# Reshaping a minibinder for an actinomycete polyketide cyclase/dehydrase

The target was a polyketide cyclase/dehydrase from Actinomycetes, or possibly one domain of it. Its binding site spanned a helical stretch and neighboring strands and loops, mixing hydrophobic side chains with charged, mostly acidic ones.

Target sequence: MWQHEYTAETAAAPHAVWAVLSDLDHWTDWDTSMEAVALDGPFEVGGTVTMTPIGQEPIVSVITRIEPGRAYADRTGFGGAVLDFSHTLTALPNGGTRVVHRLEITGPDVDRLGPELGPMITEDFPEAMAALLARAERVA

The starting design was a 68-residue, three-helix minibinder: SREERERYARRFRARAERLRRRYGVPAAANERFAQEIVDRILSSPDPEGDLLVGVMAMTREIKEQARQ

A model of the two together, with the target as the first chain:
Amino acid sequence: MWQHEYTAETAAAPHAVWAVLSDLDHWTDWDTSMEAVALDGPFEVGGTVTMTPIGQEPIVSVITRIEPGRAYADRTGFGGAVLDFSHTLTALPNGGTRVVHRLEITGPDVDRLGPELGPMITEDFPEAMAALLARAERVA
Amino acid sequence: SREERERYARRFRARAERLRRRYGVPAAANERFAQEIVDRILSSPDPEGDLLVGVMAMTREIKEQARQ
Repeated sequence: MWQHEYTAETAAAPHAVWAVLSDLDHWTDWDTSMEAVALDGPFEVGGTVTMTPIGQEPIVSVITRIEPGRAYADRTGFGGAVLDFSHTLTALPNGGTRVVHRLEITGPDVDRLGPELGPMITEDFPEAMAALLARAERVA
Repeated sequence: SREERERYARRFRARAERLRRRYGVPAAANERFAQEIVDRILSSPDPEGDLLVGVMAMTREIKEQARQ
């Protein structure tokens, strides 16, 4: 398994962060690594999201976790690699939120593909996180 | 299979050309880089995985060239 996570904190409450994160119609407003994001049906575990990263063809991800105010996760596959993305939210004592953005890469070819894909995918995590949190702070 | 690898190499080439047009970067500036990716796909045991790696690498290269 290849893995990486990036953690940041905001004064915004968990529900404000969740409001931005769960609004998939506006995902590309804060995640500039994506050219397009479209929810393909109901927002539920097992539902699908068609995502188009910059430079890539559209990919279909399956939603694996929805916990309002706490977590959103999805999964996609490319050849011998399986990519699991998650955002998790933890309430802070001061009323703010700690957000963790995580990628786990698995699959039969992870030893070859993980070290190459992982750094390229996750290099944008800090920028996307900063934009997510800035938007959450405006929602509040 | 050889046919599968060739299909993924053609998909890479098509995507690279679209990226060049999007960012206004000439093919001459990155054709050697693109050909190395094609060669990797053509010899790959997992051409779909190597297409993903290749397109990500090409996108980064073209965006860097466009910033100049």

In each round, a script applied one or two swaps to the baseline, the best design so far. All structures and outcomes here are a model's predictions, unverified by experiment.

## Round 1: Val55Leu

Val55, on the binder's third helix, rested against the target's loop residues Gly55 and Gln56. With leucine there, predicted affinity was essentially unchanged. The longer side chain kept only the Gln56 contact, and valine stayed.

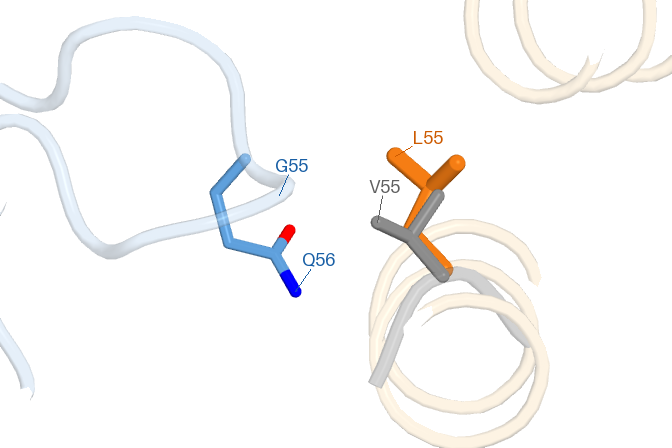
Val55Leu beside target Gly55 and Gln56, with the old side chain gray, the new one orange and target residues blue. In every panel, a dashed line is a polar contact in that particular model; a bond that most other predictions lack is treated as absent in the text.

## Round 2: Val53Ala and Val55Leu

Val55Leu returned alongside Val53Ala, which shortened a third-helix residue touching target Glu116 and Leu117. In modelled binding, the pair was on par with the baseline and was dropped. Ala53 lost Leu117 and Leu55 again lost Gly55, suggesting that neither target contact was essential.

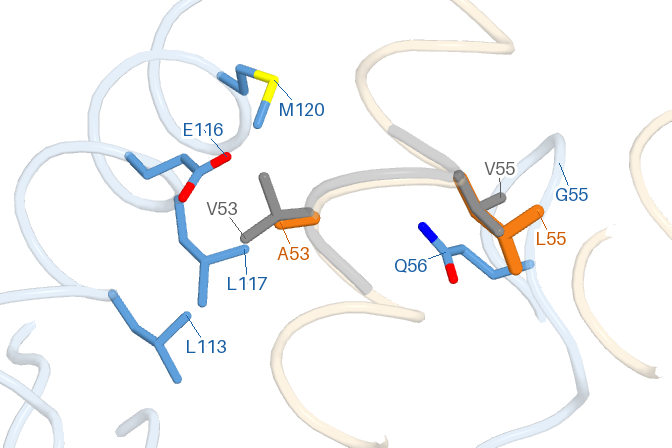
Val53Ala and Val55Leu with target Gly55, Gln56, Glu116 and Leu117.

## Round 3: Gly49Phe

Gly49, early in the binder's third helix, only grazed target Phe78, Gly79 and Leu113. Swapping in phenylalanine was computed to be binding-neutral. The ring reached target Gly79, Leu113, Glu116 and Leu117, but binder Asp46 lost its hold on Gly79 and Gly80, perhaps cancelling the gain. Glycine stayed.

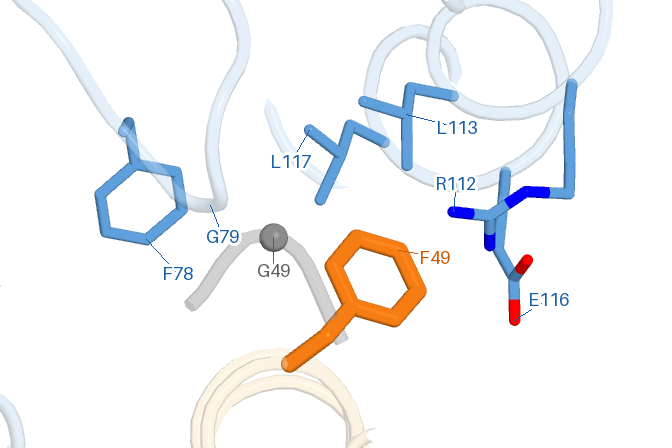
Gly49Phe among target Phe78, Gly79, Leu113, Glu116 and Leu117.

## Round 4: Met56Leu

Met56, midway along the binder's third helix, lay against target Met120 and Ile121. Once leucine replaced it, predicted affinity was higher, and this became the baseline. Leucine touched the same residues, so the contacts did not explain the gain. A less flexible side chain may simply have cost less to hold in place.

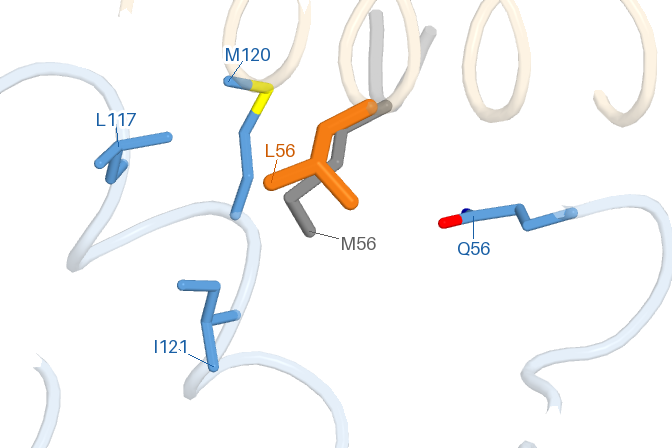
Met56Leu near target Leu117, Met120 and Ile121.

## Round 5: Val55Leu

On the new baseline, binder Val55 touched only target Gln56. Val55Leu left the design about level in expected binding. Leucine found no additional partner for its extra carbon and was not kept.

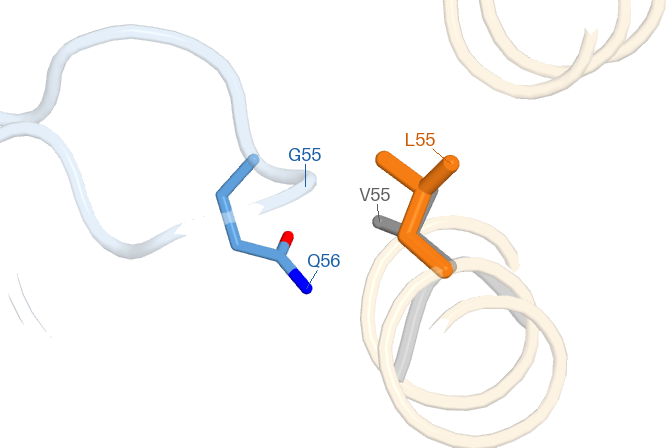
Val55Leu next to target Gly55 and Gln56.

## Round 6: Leu52Phe

Leu52, on the binder's third helix, met the target's hydrophobic Phe78 and Leu117. Applied to the baseline, Leu52Phe favored predicted binding and was carried forward. Phe52 gave up Leu117 but nestled against target Gln56, Ile59 and Phe78, with a backbone hydrogen bond to Gln56. The broad aromatic ring probably filled the space between these residues better.

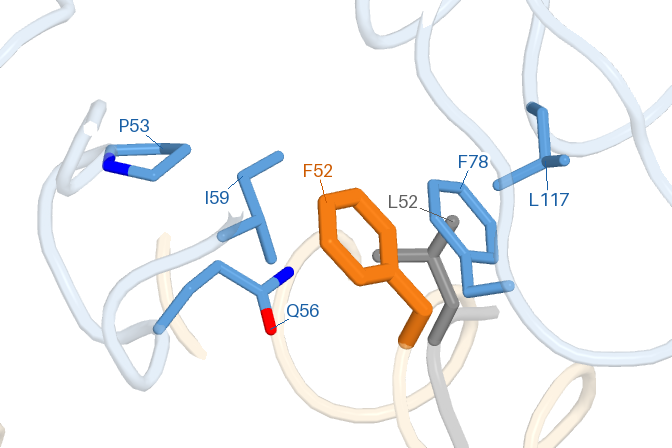
Leu52Phe amid target Gln56, Ile59, Phe78 and Leu117.

## Round 7: Arg15Gln and Leu51Phe

Binder Arg15, on the first helix, leaned on target Glu57, while Leu51, on the third, had no lasting contact. With Arg15Gln and Leu51Phe in place, computed affinity hardly moved, and neither was kept.

Gln15 hydrogen-bonded to the backbone of target Gly55 and Glu57, and Phe51 merely brushed Glu57. Binder Phe52 traded target Gln56 and Ile59 for Leu117, so gains and losses may have balanced.

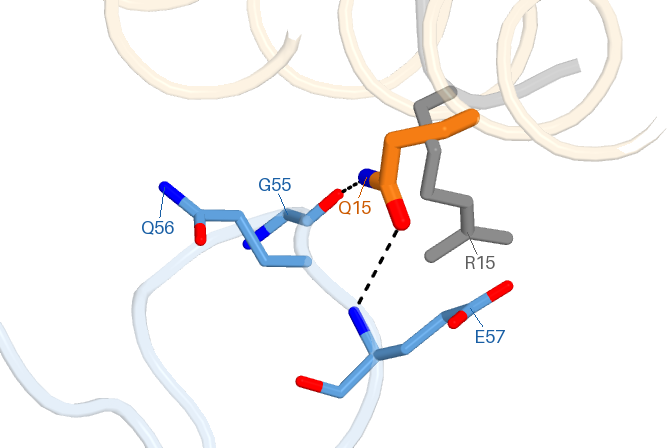
Arg15Gln beside target Gly55, Gln56 and Glu57.

## Round 8: Arg15Gln

Arg15Gln next came alone, again replacing the binder arginine beside target Glu57. The design roughly matched the baseline in predicted binding. Gln15 touched target Gln56 and Glu57 and hydrogen-bonded to the latter's backbone. A neutral polar residue apparently served this loop as well as a charged one, but arginine stayed.

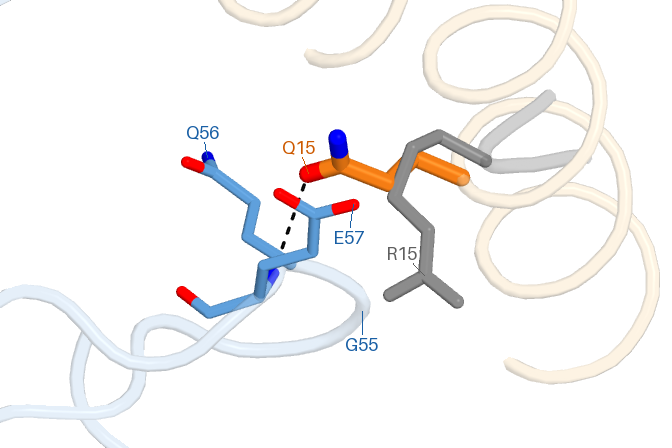
Arg15Gln with target residues Gly55 through Glu57.

## Round 9: Phe52Leu and Arg60Tyr

Binder Phe52 contacted target Gln56, Ile59 and Phe78. Farther along the third helix, Arg60 lay against target Met120 and formed a salt bridge with Glu123. Together, Phe52Leu and Arg60Tyr strongly disfavored modelled binding and were discarded.

Leu52 retained only Phe78. Tyr60 hydrogen-bonded to target Asp124 and the Met120 backbone but could not form a salt bridge. Either the missing ring at 52 or the missing charge at 60 could have contributed.

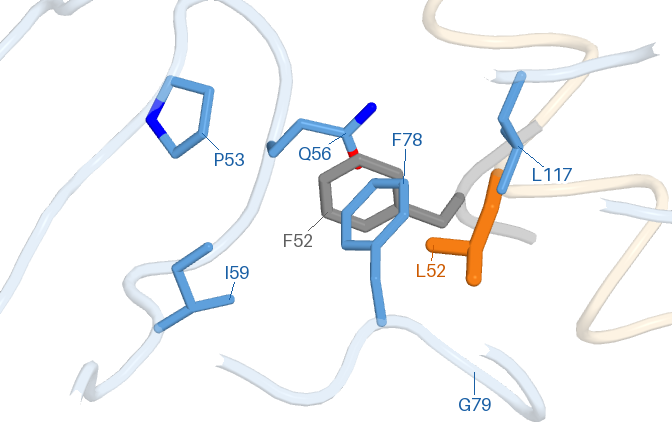
Phe52Leu near target Gln56, Ile59 and Phe78.

## Round 10: Arg60Val

Arg60Val put a short hydrophobic side chain where the binder's arginine had reached target Met120 and Glu123. Predicted affinity was lower, and the baseline stood. Valine made no consistent contact, presumably lacking both the reach and the charge for this acidic patch.

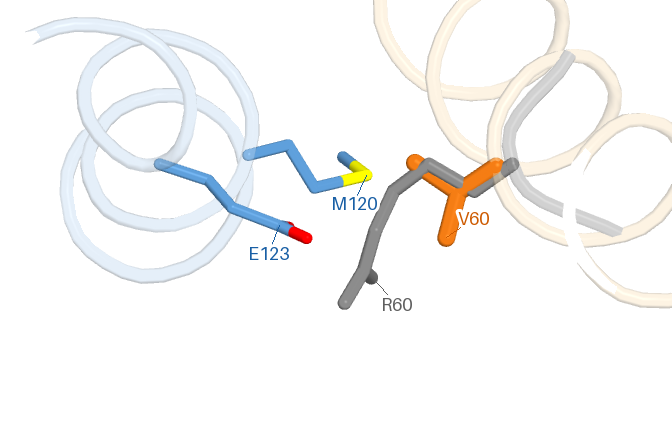
Arg60Val opposite target Met120 and Glu123.

## Round 11: Phe33Leu and Arg60Lys

Phe33Leu altered a second-helix binder residue with no regular target contact, and Arg60Lys replaced the partner of target Met120 and Glu123. In expected binding, the pair was superior to the baseline, and both swaps were adopted.

Lys60 formed salt bridges with both Glu123 and Asp124 of the target and hydrogen-bonded to the Met120 backbone. Leu33 remained off the interface. Lysine's contacts offered a plausible explanation, but neither swap was tested alone.

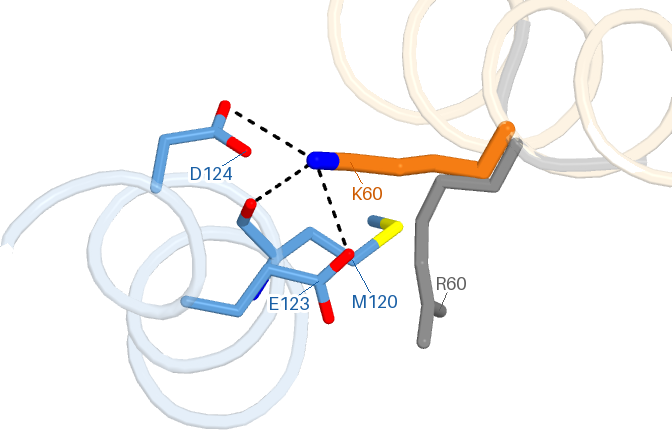
Arg60Lys with target Met120, Glu123 and Asp124.

## Round 12: Arg40Glu and Val55Leu

Arg40, on the binder's second helix, paired with target Glu116 while sitting near the like-charged Arg112. Binder Val55 touched target Gly55 and Gln56. Arg40Glu with Val55Leu disfavored computed binding, and both were dropped.

Glu40 put a negative charge near Glu116 in place of the salt bridge, and Leu55 lost Gly55. Because Val55Leu alone had been neutral on earlier baselines, the charge reversal was the likelier cause.

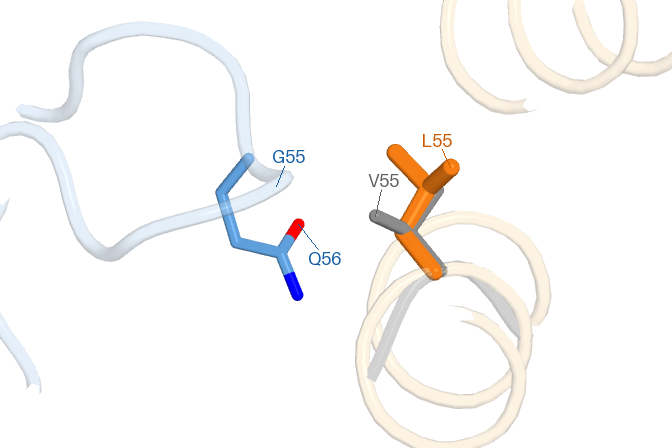
Val55Leu alongside target Gly55 and Gln56.

## Round 13: Tyr23Leu and Leu56Asn

Tyr23, on the binder's first helix, skimmed target Ile54, while binder Leu56 rested on target Met120. Once Tyr23Leu and Leu56Asn were in, predicted affinity was far lower, and neither was kept.

Leu23 had no steady partner, whereas Asn56 touched target Leu117 and Met120. Placing a polar amide against hydrophobic residues was probably costly, though losing the tyrosine may also have mattered.

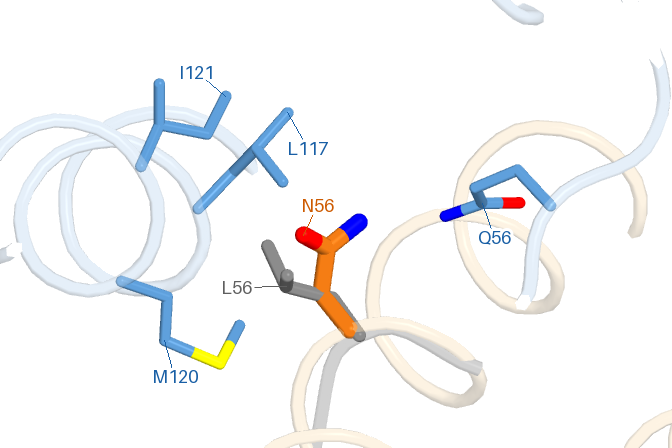
Leu56Asn near target Leu117, Met120 and Ile121.

## Round 14: Phe52Leu

Binder Phe52 now touched target Gln56, Ile59, Phe78 and Leu117. Phe52Leu alone made the design far inferior in modelled binding, so phenylalanine stayed. Leucine held Phe78 and Leu117 but lost Gln56 and Ile59, and binder Val55, Thr59 and Lys60 also lost contacts. The ring seemed to help seat much of the third helix.

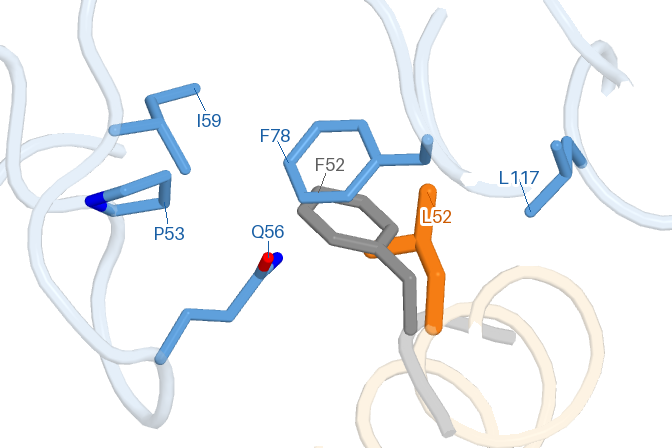
Phe52Leu among target Gln56, Ile59, Phe78 and Leu117.

## Round 15: Arg22Lys and Gly49Glu

Arg22, on the binder's first helix, formed a salt bridge with target Glu35, and binder Gly49 lightly touched target Phe78, Gly79 and Leu113. Arg22Lys with Gly49Glu sharply disfavored predicted binding, leaving the baseline in place.

Lys22 lost the bridge. Glu49 met target Phe78 and Leu113 and paired with Arg112, but sat near the acidic Asp109, while binder Asp46 let go of target Gly79 and Gly80. The lost contacts and the repulsion could each have hurt.

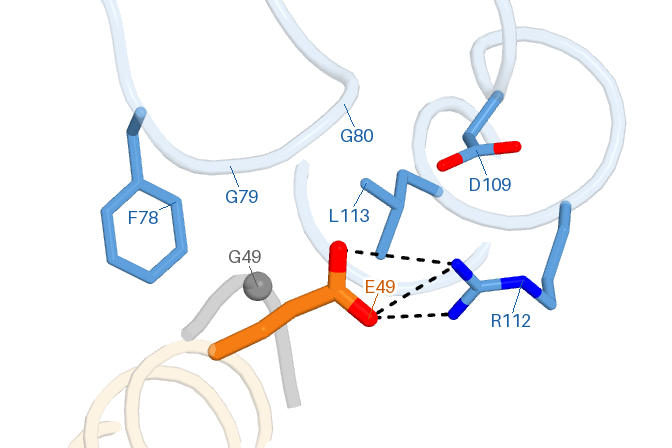
Gly49Glu with target Phe78, Asp109, Arg112 and Leu113.

## Round 16: Leu56Lys

Leu56Lys placed a charge where the binder's leucine met target Met120. Expected affinity was lower, and leucine stayed. Lys56 still touched Met120 and gained a salt bridge with target Asp124, but binder Lys60 lost its Met120 contacts. The new ion pair apparently could not repay the cost of disturbing a hydrophobic patch.

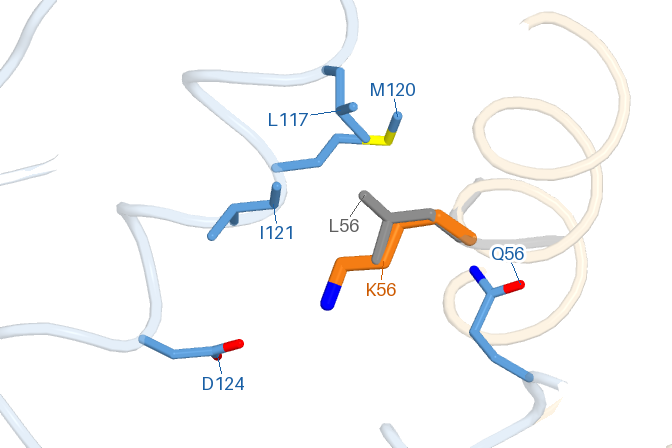
Leu56Lys near target Met120, Ile121 and Asp124.

## The final design: Phe33Leu, Leu52Phe, Met56Leu and Arg60Lys

The best design emerged in round 11: SREERERYARRFRARAERLRRRYGVPAAANERLAQEIVDRILSSPDPEGDLFVGVLAMTKEIKEQARQ

Its predicted binding was far better than the starting design's, and its interface was modelled with confidence.

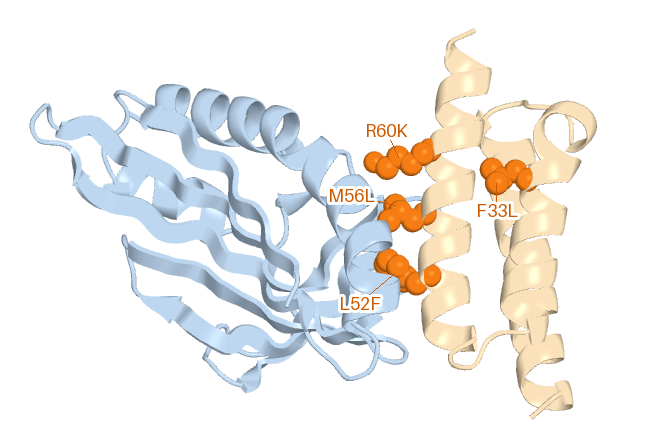
The final complex, with the target pale blue, the binder pale orange and the side chains changed from the start as orange spheres.

## What this target wants from a binder

The predictions favored an interface built around the binder's third helix. Position 52 did best with phenylalanine, spanning target Gln56, Ile59, Phe78 and Leu117. At 56, hydrophobic leucine against target Met120 beat methionine and lysine. Position 60 suited a long, positive side chain near target Glu123 and Asp124, with lysine preferred when accompanied by Phe33Leu.

Around that core, the best design kept binder Arg22 and Arg40 paired with target Glu35 and Glu116, although neither was tested alone. Glutamine at 15, phenylalanine at 49 and leucine at 55 were tolerated without predicted benefit.

The predictions argued against shrinking position 52, putting a charge at 56 or making 60 short and hydrophobic. Less certainly, because the swaps came in pairs, they also argued against a polar amide at 56 and acidic residues at 40 or 49, close to the target's own acids.